# A minibinder on the surface of a Cys-tRNA deacylase

The surface covered here belongs to a Cys-tRNA(Pro)/Cys-tRNA(Cys) deacylase from Chloroflexota, whose sequence may represent one domain of the protein. The patch combines helix, strand and loop, with acidic side chains lying close to hydrophobic ones. The binder is a 63-residue, three-helix miniprotein. All structures and binding effects below come from computation, and none is measured.

Target: MKITKTLAMRVLEGHGIPYEPVSYEVKEHLSAAEVAAVLGFPAEQTFKTLVVLPDRPAARPILALVPGDSQLDLKKLAAAAGEKKVQMAPQRDAERLTGLQKGGISPLALLDRGWPVVIDETVLLFDRIEISAGKVGAGVLVPVEPLLGLLRATAADIVGA

Starting binder: MDEQLDRIEKRVLEAFEEVFPGDPEAKEAFLADLEAARREDPEGRRKALIDMGRFLIREARSR

The two are predicted to dock like this:
């Protein structure tokens, strides 16, 4: 498997966090659940990273991580982040703000931005999860405990029923 | 495959013990739920274990 080392991978290595690189063929836009199926990894352990904008002037974006088979609940996220109201960043804005492509947005590649990170509480049920490595077609399997510490992530109920 | 599900189940059981320590009736019901989940196909078992885990996380938070 030939996987070019990404910024996200270098961040993990720089912090001494072991990870397993994974790759998948990009033929069409795949949902996170479809990526999990291609990798043979459970969709509940494949977390997608969504860019969310508070409805407040000069607010930083929020990175919301949710399982690939789940939908982000914006009201629950707003409450968890201490915001009155939030909205999904349109794809063009998400790409502009992050410098990353949709499907390749990684909180590890954005670590230096200092944006708040909120992750769905089911993450606490796993020893490892898969997240994007910052490039479409590349992911990392990472241990949960050191990941949450590195991201300073808040674990909360942020998915819809 | 089965190893991943066994790991999830172990974490779910650990969460149960933390939320309901020393409650034999709750433990009996919970073990029955685990056994029911084991009888499902792997996808169904995974979903059941995640649902059980979500419940326990919420119970821990409401105390």
């Amino acid at each position: 498997m030939k996987i070019t080392k990404t910024l996200a991978m270098r961040v993990l290595e720089g912090h001494g966090i072991p990870y397993e690189p994974v790759s998948y063929e990009v033929k069409e836009h795949l949902s996170a659940a479809e990526v999990a199926a291609v990798l043979g990894f459970p969709a509940e352990q494949t977390f997608k990273t969504l860019v969310v904008l508070p409805d407040r002037p000069a607010a930083r974006p929020i990175l919301a991580l949710v399982p690939g088979d789940s939908q982000l609940d914006l009201k629950k996220l707003a409450a968890a982040a201490g915001e009155k109201k939030v909205q999904m960043a349109p794809q063009r804005d998400a790409e502009r703000l992050t410098g990353l492509q949709k499907g390749g947005i990684s909180p590890l590649a954005l670590l230096d931005r200092g944006w708040p990170v909120v992750i769905d509480e089911t993450v606490l049920l796993f020893d490892r999860i898969e997240i994007s490595a910052g490039k479409v077609g590349a992911g990392v399997l990472v241990p949960v405990e050191p990941l949450l510490g590195l991201l300073r992530a808040t674990a909360a109920d942020i998915v819809g029923a | 495959m089965d190893e991943q599900l066994d790991r999830i189940e172990k974490r779910v059981l650990e969460a149960f013990e933390e939320v309901f320590p020393g409650d034999p009736e709750a433990k009996e019901a919970f073990l029955a739920d685990l056994e029911a989940a084991r009888r499902e196909d792997p996808e169904g078992r995974r979903k059941a274990l995640i649902d059980m885990g979500r419940f326990l996380i919420r119970e821990a938070r409401s105390r």

Mutations are always in the binder. Each variant is built on the running best and compared with it. The starting binder, the first running best, cannot be placed reliably on the target, so its residues have no contacts to report.

## Binder helices 1 and 3

I8L+R46K exchanges one residue in helix 1 and one in helix 3 for close chemical relatives. Per the model, it probably does not alter affinity. Placement stays uncertain, and the starting binder is kept.

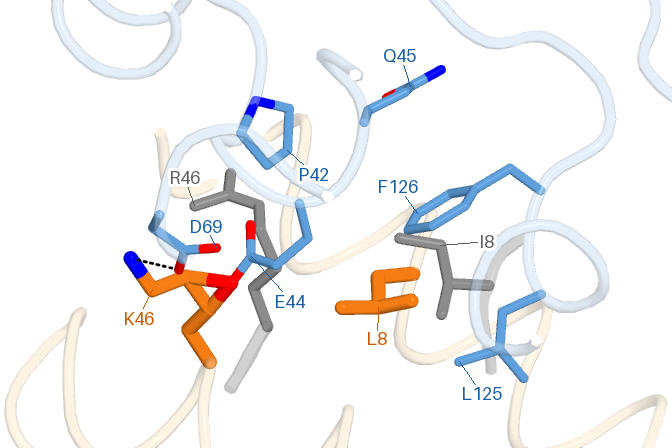
I8L+R46K near target E44, Q45, L125 and F126, with old side chains gray, new ones orange and target residues blue. Throughout, dashed lines are the polar contacts of just the one model drawn; the description keeps to bonds found in a majority of the models.

R7E+I50T+R61K reverses a charge in helix 1, while helix 3 gains a hydroxyl and trades arginine for lysine. Computed for this variant: weaker binding. With no dependable complex, the cause cannot be located.

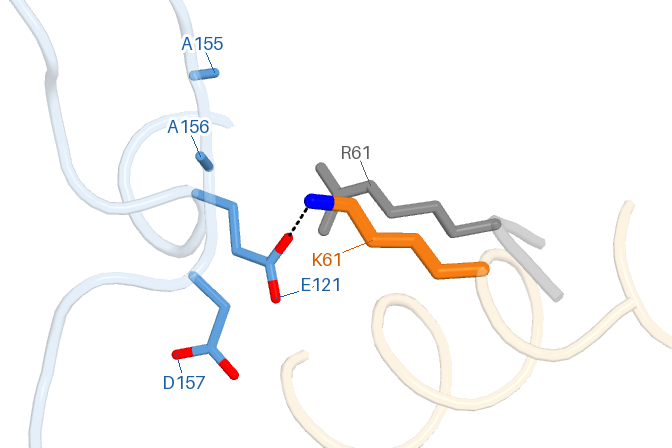
R61K beside target E121 and D157.

I50S+R54N puts small polar residues one turn apart on helix 3. As a variant of the running best, it is a weaker predicted binder. Lost hydrophobic surface or lost charge could matter, but the docking is too uncertain to tell.

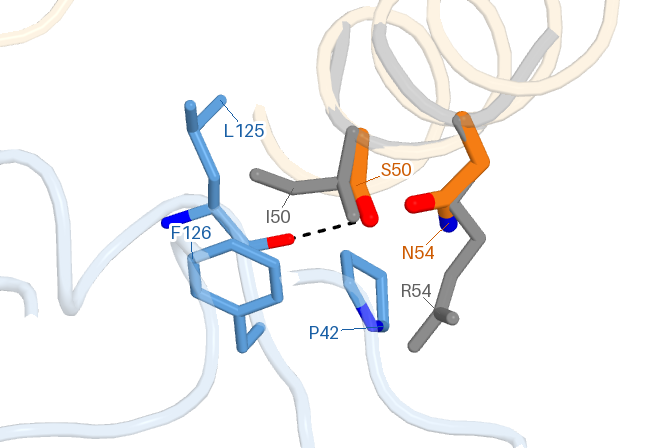
I50S+R54N near target P42, L125 and F126, with the old binder laid onto the new pose.

Q4S+R11Q+R54M shortens a glutamine and neutralizes two arginines. Its predicted affinity sinks below the running best. The binding mode is still unresolved, though less positive charge may be a handicap against an acidic patch.

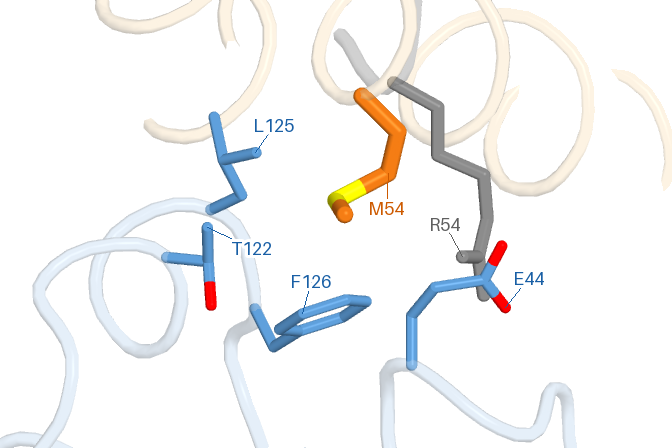
R54M near target E44, T122, L125 and F126, with the old binder superposed on the new pose.

Q4R+R7M+R46F moves an arginine along helix 1 and replaces another in helix 3 with an aromatic ring. Per the model, affinity is probably unchanged. No clear complex forms, and the variant is set aside.

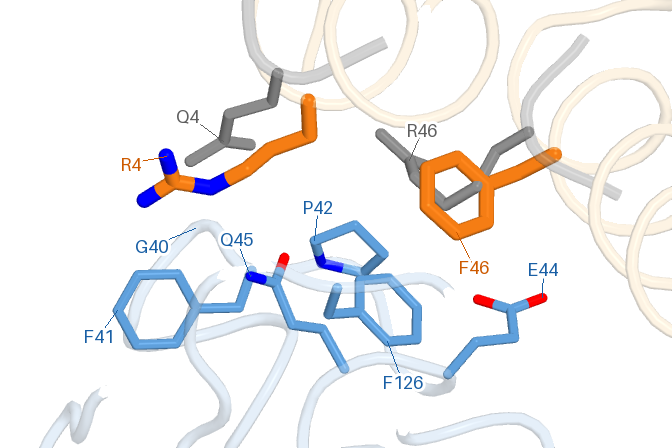
Q4R and R46F near target P42, E44, Q45 and F126.

Q4N+I8Y+R61Y shortens an amide and introduces two tyrosines. Computed for this combination: weaker binding. The added rings do not settle the binder into a definite position.

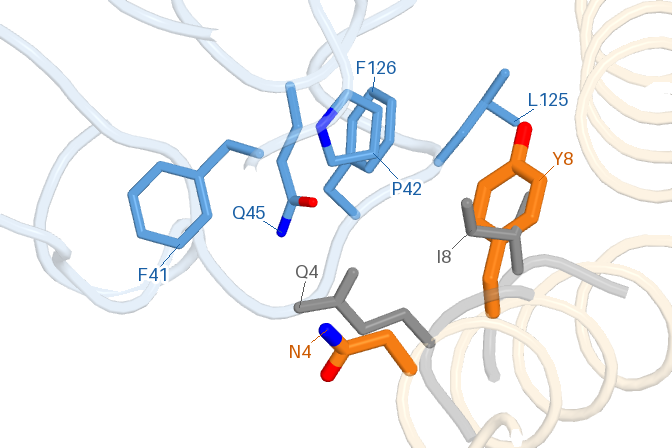
Q4N and I8Y near target Q45, L125 and F126.

R46H+R54W replaces two helix 3 arginines with rings. Relative to the running best, it is predicted to be a weaker binder, again without a trustworthy placement. Every variant so far that gives up R54 fares worse, though each carries other mutations.

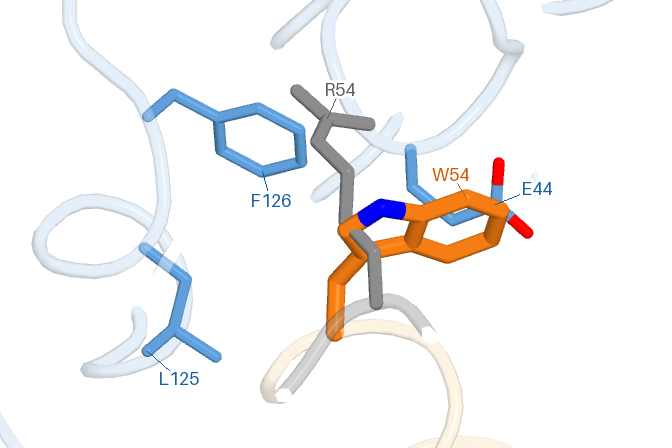
R54W near target E44, L125 and F126, with the old binder overlaid on the new pose.

K47R+R58L+R61K swaps basic residues at two helix 3 positions and removes the charge at a third. Its computed affinity falls below the running best. There are no reliable contacts to explain the drop.

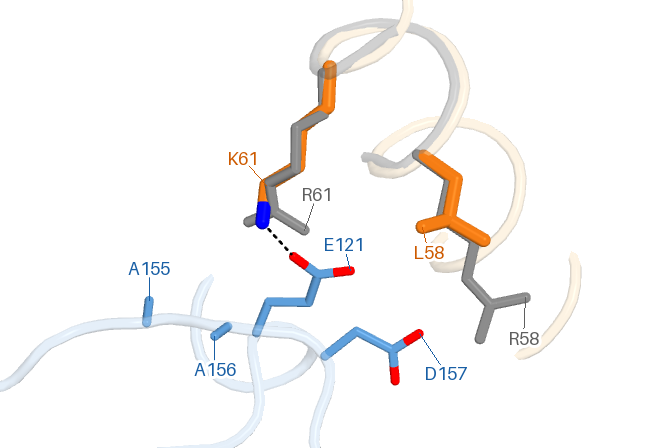
R58L and R61K near target E121, A156 and D157.

E14A+I50V+I57F removes an acid from helix 1 and resizes two isoleucines in helix 3. Per the model, it probably boosts affinity by a large margin, and it becomes the running best. The binder now has a defined position: V50 rests against target E44, L125 and F126, and F57 against target E121 and L125, while A14 makes no lasting contact. A compact side chain and a broad ring plausibly fit around L125 better than two isoleucines, but no mutation is tested alone.

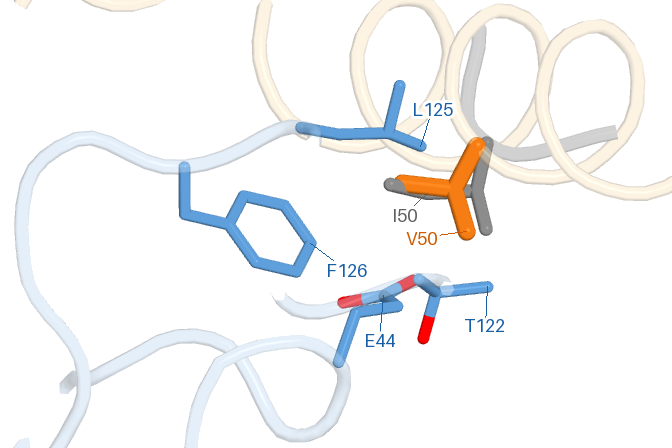
I50V among target E44, T122, L125 and F126.

## Around target Q45, L125 and D157

Q4A+L49W changes two marginal contacts: binder Q4 grazes target Q45, and binder L49 grazes target L125. Computed for the pair: much weaker binding. Neither new residue holds a contact, and binder I8 loses its packing against L125. The bulky tryptophan may disturb how the binder's helices sit together, although the loss of Q4 could also contribute.

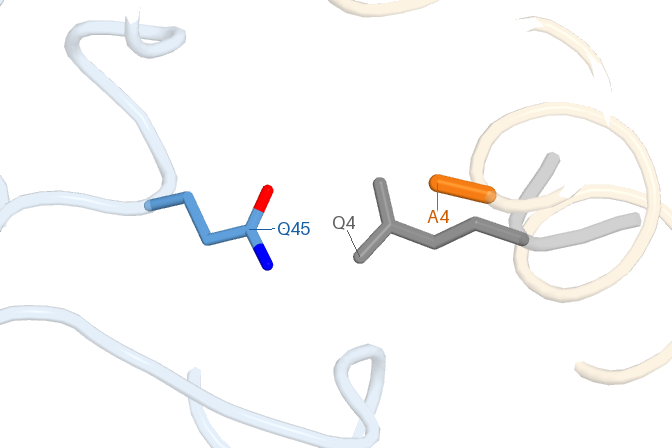
Q4A beside target Q45.

Q4G+R58K alters the same glutamine along with R58, which lies near the like-charged target K76, packs and forms a salt bridge with target D157, and hydrogen-bonds to the backbone of target V159. As a variant of the running best, it is a far weaker predicted binder. Neither G4 nor K58 engages the target, the binder shifts, and its R11 loses a hydrogen bond to the L125 backbone. Lysine keeps the charge but probably cannot reproduce arginine's reach and multiple donors, and glycine may loosen helix 1.

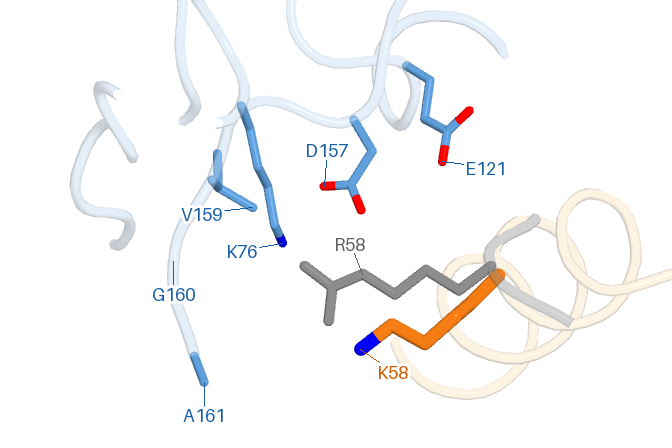
R58K near target K76, D157 and V159.

## Helix 2 and the N-terminal end

A26K+A32R places basic residues on helix 2, at two alanines that do not contact the target. Its predicted affinity rises above the running best, and both mutations are carried forward. The new side chains also stay clear of the target, so contacts do not explain the gain. Long-range attraction to the acidic patch is one possibility.

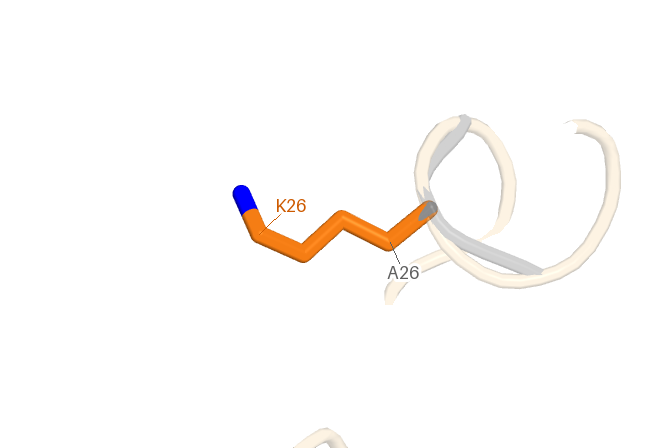
A26K, with no target residue close enough to be drawn.

D2S+Q4E+D33L removes two aspartates that lie off the interface and puts an acid at Q4, which only brushes target Q45. Per the model, it probably lowers affinity, and it is dropped. E4 gains a hydrogen bond to Q45, while S2 and L33 make no steady contact. The interface offers no reason for the decline, which may arise within the binder's fold.

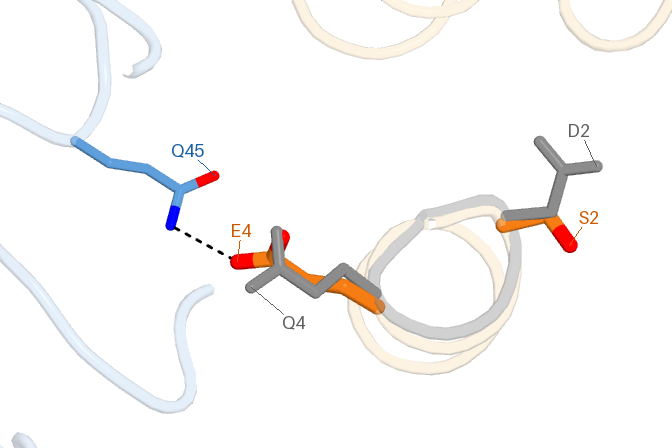
D2S and Q4E, with target Q45.

E3P+Q4E+A29E makes the same change opposite target Q45, this time with mutations at two other noncontacting positions. Computed for this variant: tighter binding, making it the running best. E4 again hydrogen-bonds to Q45, and P3 and E29 stay off the target. Since that bond accompanies both a loss and a gain, the companion mutations appear to decide the outcome. Proline can suit the first turn of a helix, which might help here.

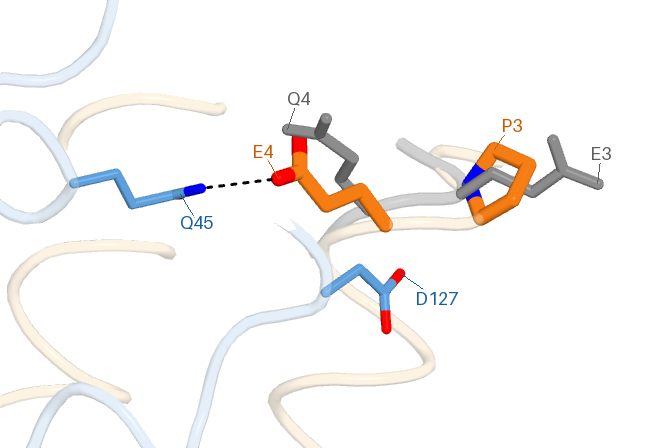
E3P and Q4E near target Q45 and D127.

I8T+K27Q changes I8, which packs against target L125 and F126, and K27, which has no target partner. Set against the running best, it is predicted to bind about equally well, and it is not adopted. T8 keeps the L125 packing and adds a hydrogen bond to that residue's backbone, but loses F126. Q27 makes no contact, and binder E4 now sits near the like-charged target D127. These gains and losses may cancel.

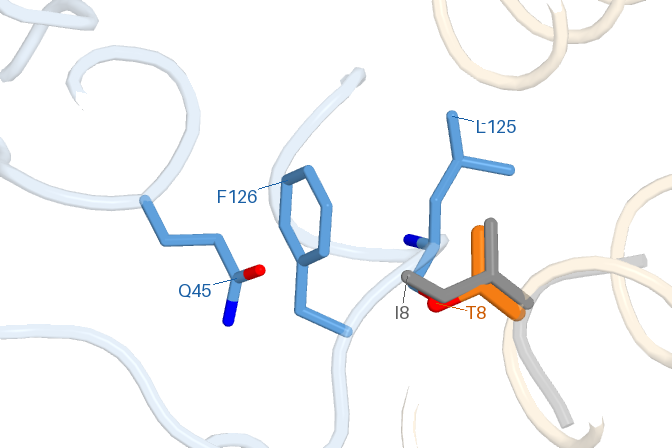
I8T near target Q45, L125 and F126.

## Along the target's D120–D127 stretch

V50W+F57R+R61V changes three contacting residues of helix 3. V50 sits against target E44, T122 and F126, F57 lies on target E121 and L125, and R61 forms salt bridges with target E121 and D157. The variant's predicted affinity sinks far below the running best, and the binder can no longer be placed reliably. Tryptophan may be too large for the valine's space, arginine may cover L125 poorly, and valine cannot pair with acids. Their shares cannot be separated.

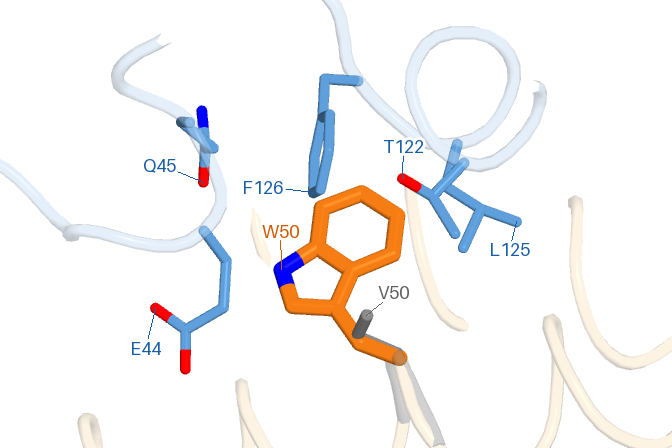
V50W near target E44, T122, L125 and F126, with the variant laid onto the earlier design's pose.

E4D+R11H+R54L changes three polar contacts. E4 hydrogen-bonds to target Q45. R11 packs on target L125, bonds to its backbone and pairs with target D127, while R54 pairs with target D120 and leans on T122. Per the model, the variant probably lowers affinity sharply.

The binder shifts: D4 presses against the like-charged D127, H11 packs on target L124, and L54 on target E44, T122 and L125. Binder R46 loses its hydrogen bond to Q45, and binder R58 no longer packs on D157 or lies near K76. The new packing seems a poor exchange for the lost salt bridges and the added repulsion.

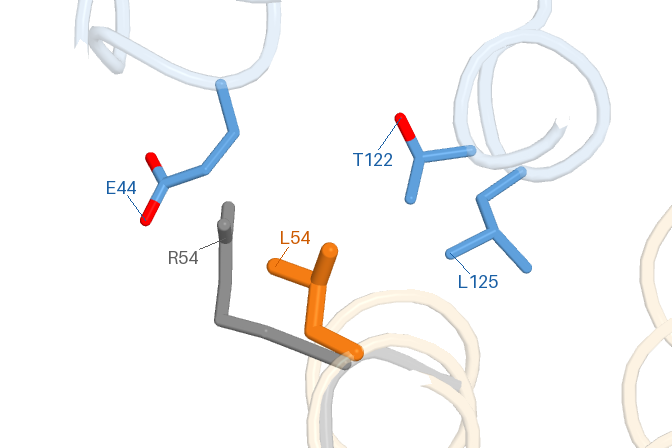
R54L near target E44, T122 and L125, with the old binder laid onto the new pose.

## Helix positions outside the contact face

A15L+R45T enlarges an alanine in helix 1 and shortens an arginine in helix 3, neither of which contacts the target. Computed for the pair: much weaker binding. The new residues make no contact either, but binder I8 loses its packing on target L125, while binder R11 gains packing on target D127 and binder K47 a salt bridge to target D69. The effect is presumably indirect, perhaps through helix arrangement.

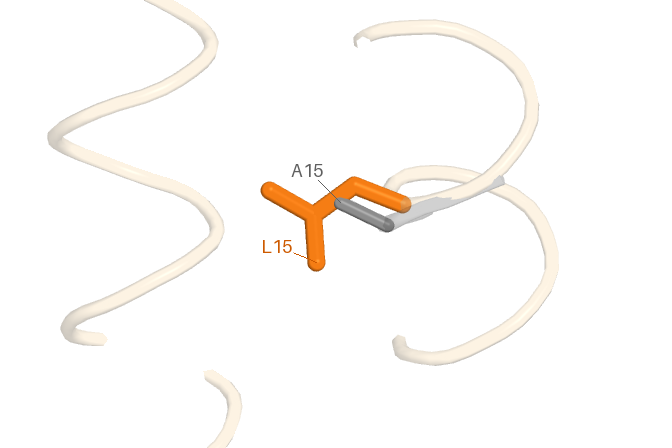
A15L, with no target residue within drawing range.

A15L+P24E pairs the same leucine with the replacement of a helix 2 proline, also away from the target. As a variant of the running best, it is an equally effective predicted binder, and it is not kept. Neither new residue reaches the target. Leucine appears tolerable here, which points to R45T, alone or together with A15L, as the source of the previous loss.

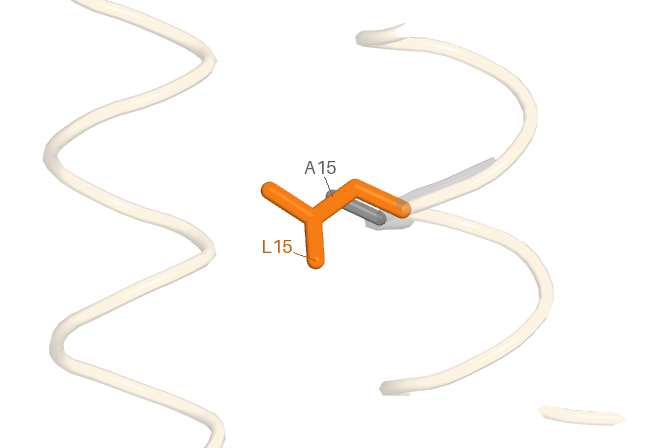
A15L in the A15L+P24E variant, with no target residue near enough to show.

## The complete interface

The best design overall carries E3P+Q4E+E14A+A26K+A29E+A32R+I50V+I57F. It has a confidently modelled interface and is predicted to bind far better than the starting binder.

Final binder: MDPELDRIEKRVLAAFEEVFPGDPEKKEEFLRDLEAARREDPEGRRKALVDMGRFLFREARSR

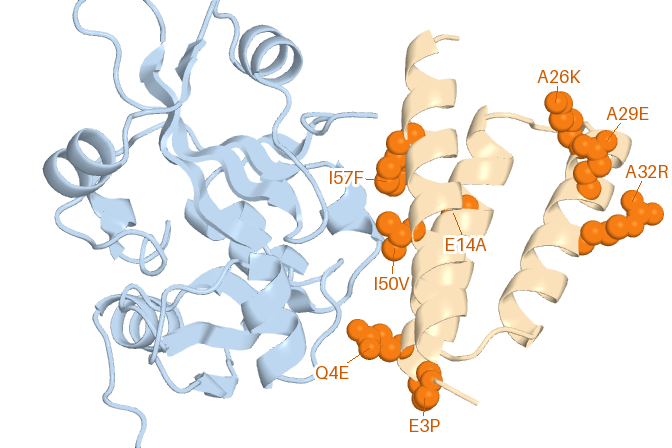
The final complex, with the target pale blue, the binder pale orange and side chains that differ from the start as orange spheres.

The predictions favor hydrophobic cover over target L125 and F126, supplied by binder I8, V50 and F57. The preferred combination has a compact nonpolar side chain at 50 and an aromatic ring at 57. Variants with serine, threonine or tryptophan at 50 all fare worse, while position 8 appears to tolerate threonine.

Around that center, the predictions favor arginines that reach the target's acids: binder R7 and R11 to D127, R54 to D120, R58 to D157, and R61 to E121 and D157. Every variant replacing R11, R54, R58 or R61 has weaker predicted binding, even those using lysine, although always alongside other mutations. At the edge, binder E4 and R46 hydrogen-bond to target Q45, with less evidence that either is essential.

The modelled results argue against stripping those arginines, placing tryptophan at binder 49 or 50, or crowding an acid against target D127. They also favor keeping binder R45 and checking changes outside the contact face, since these can move predicted affinity in either direction.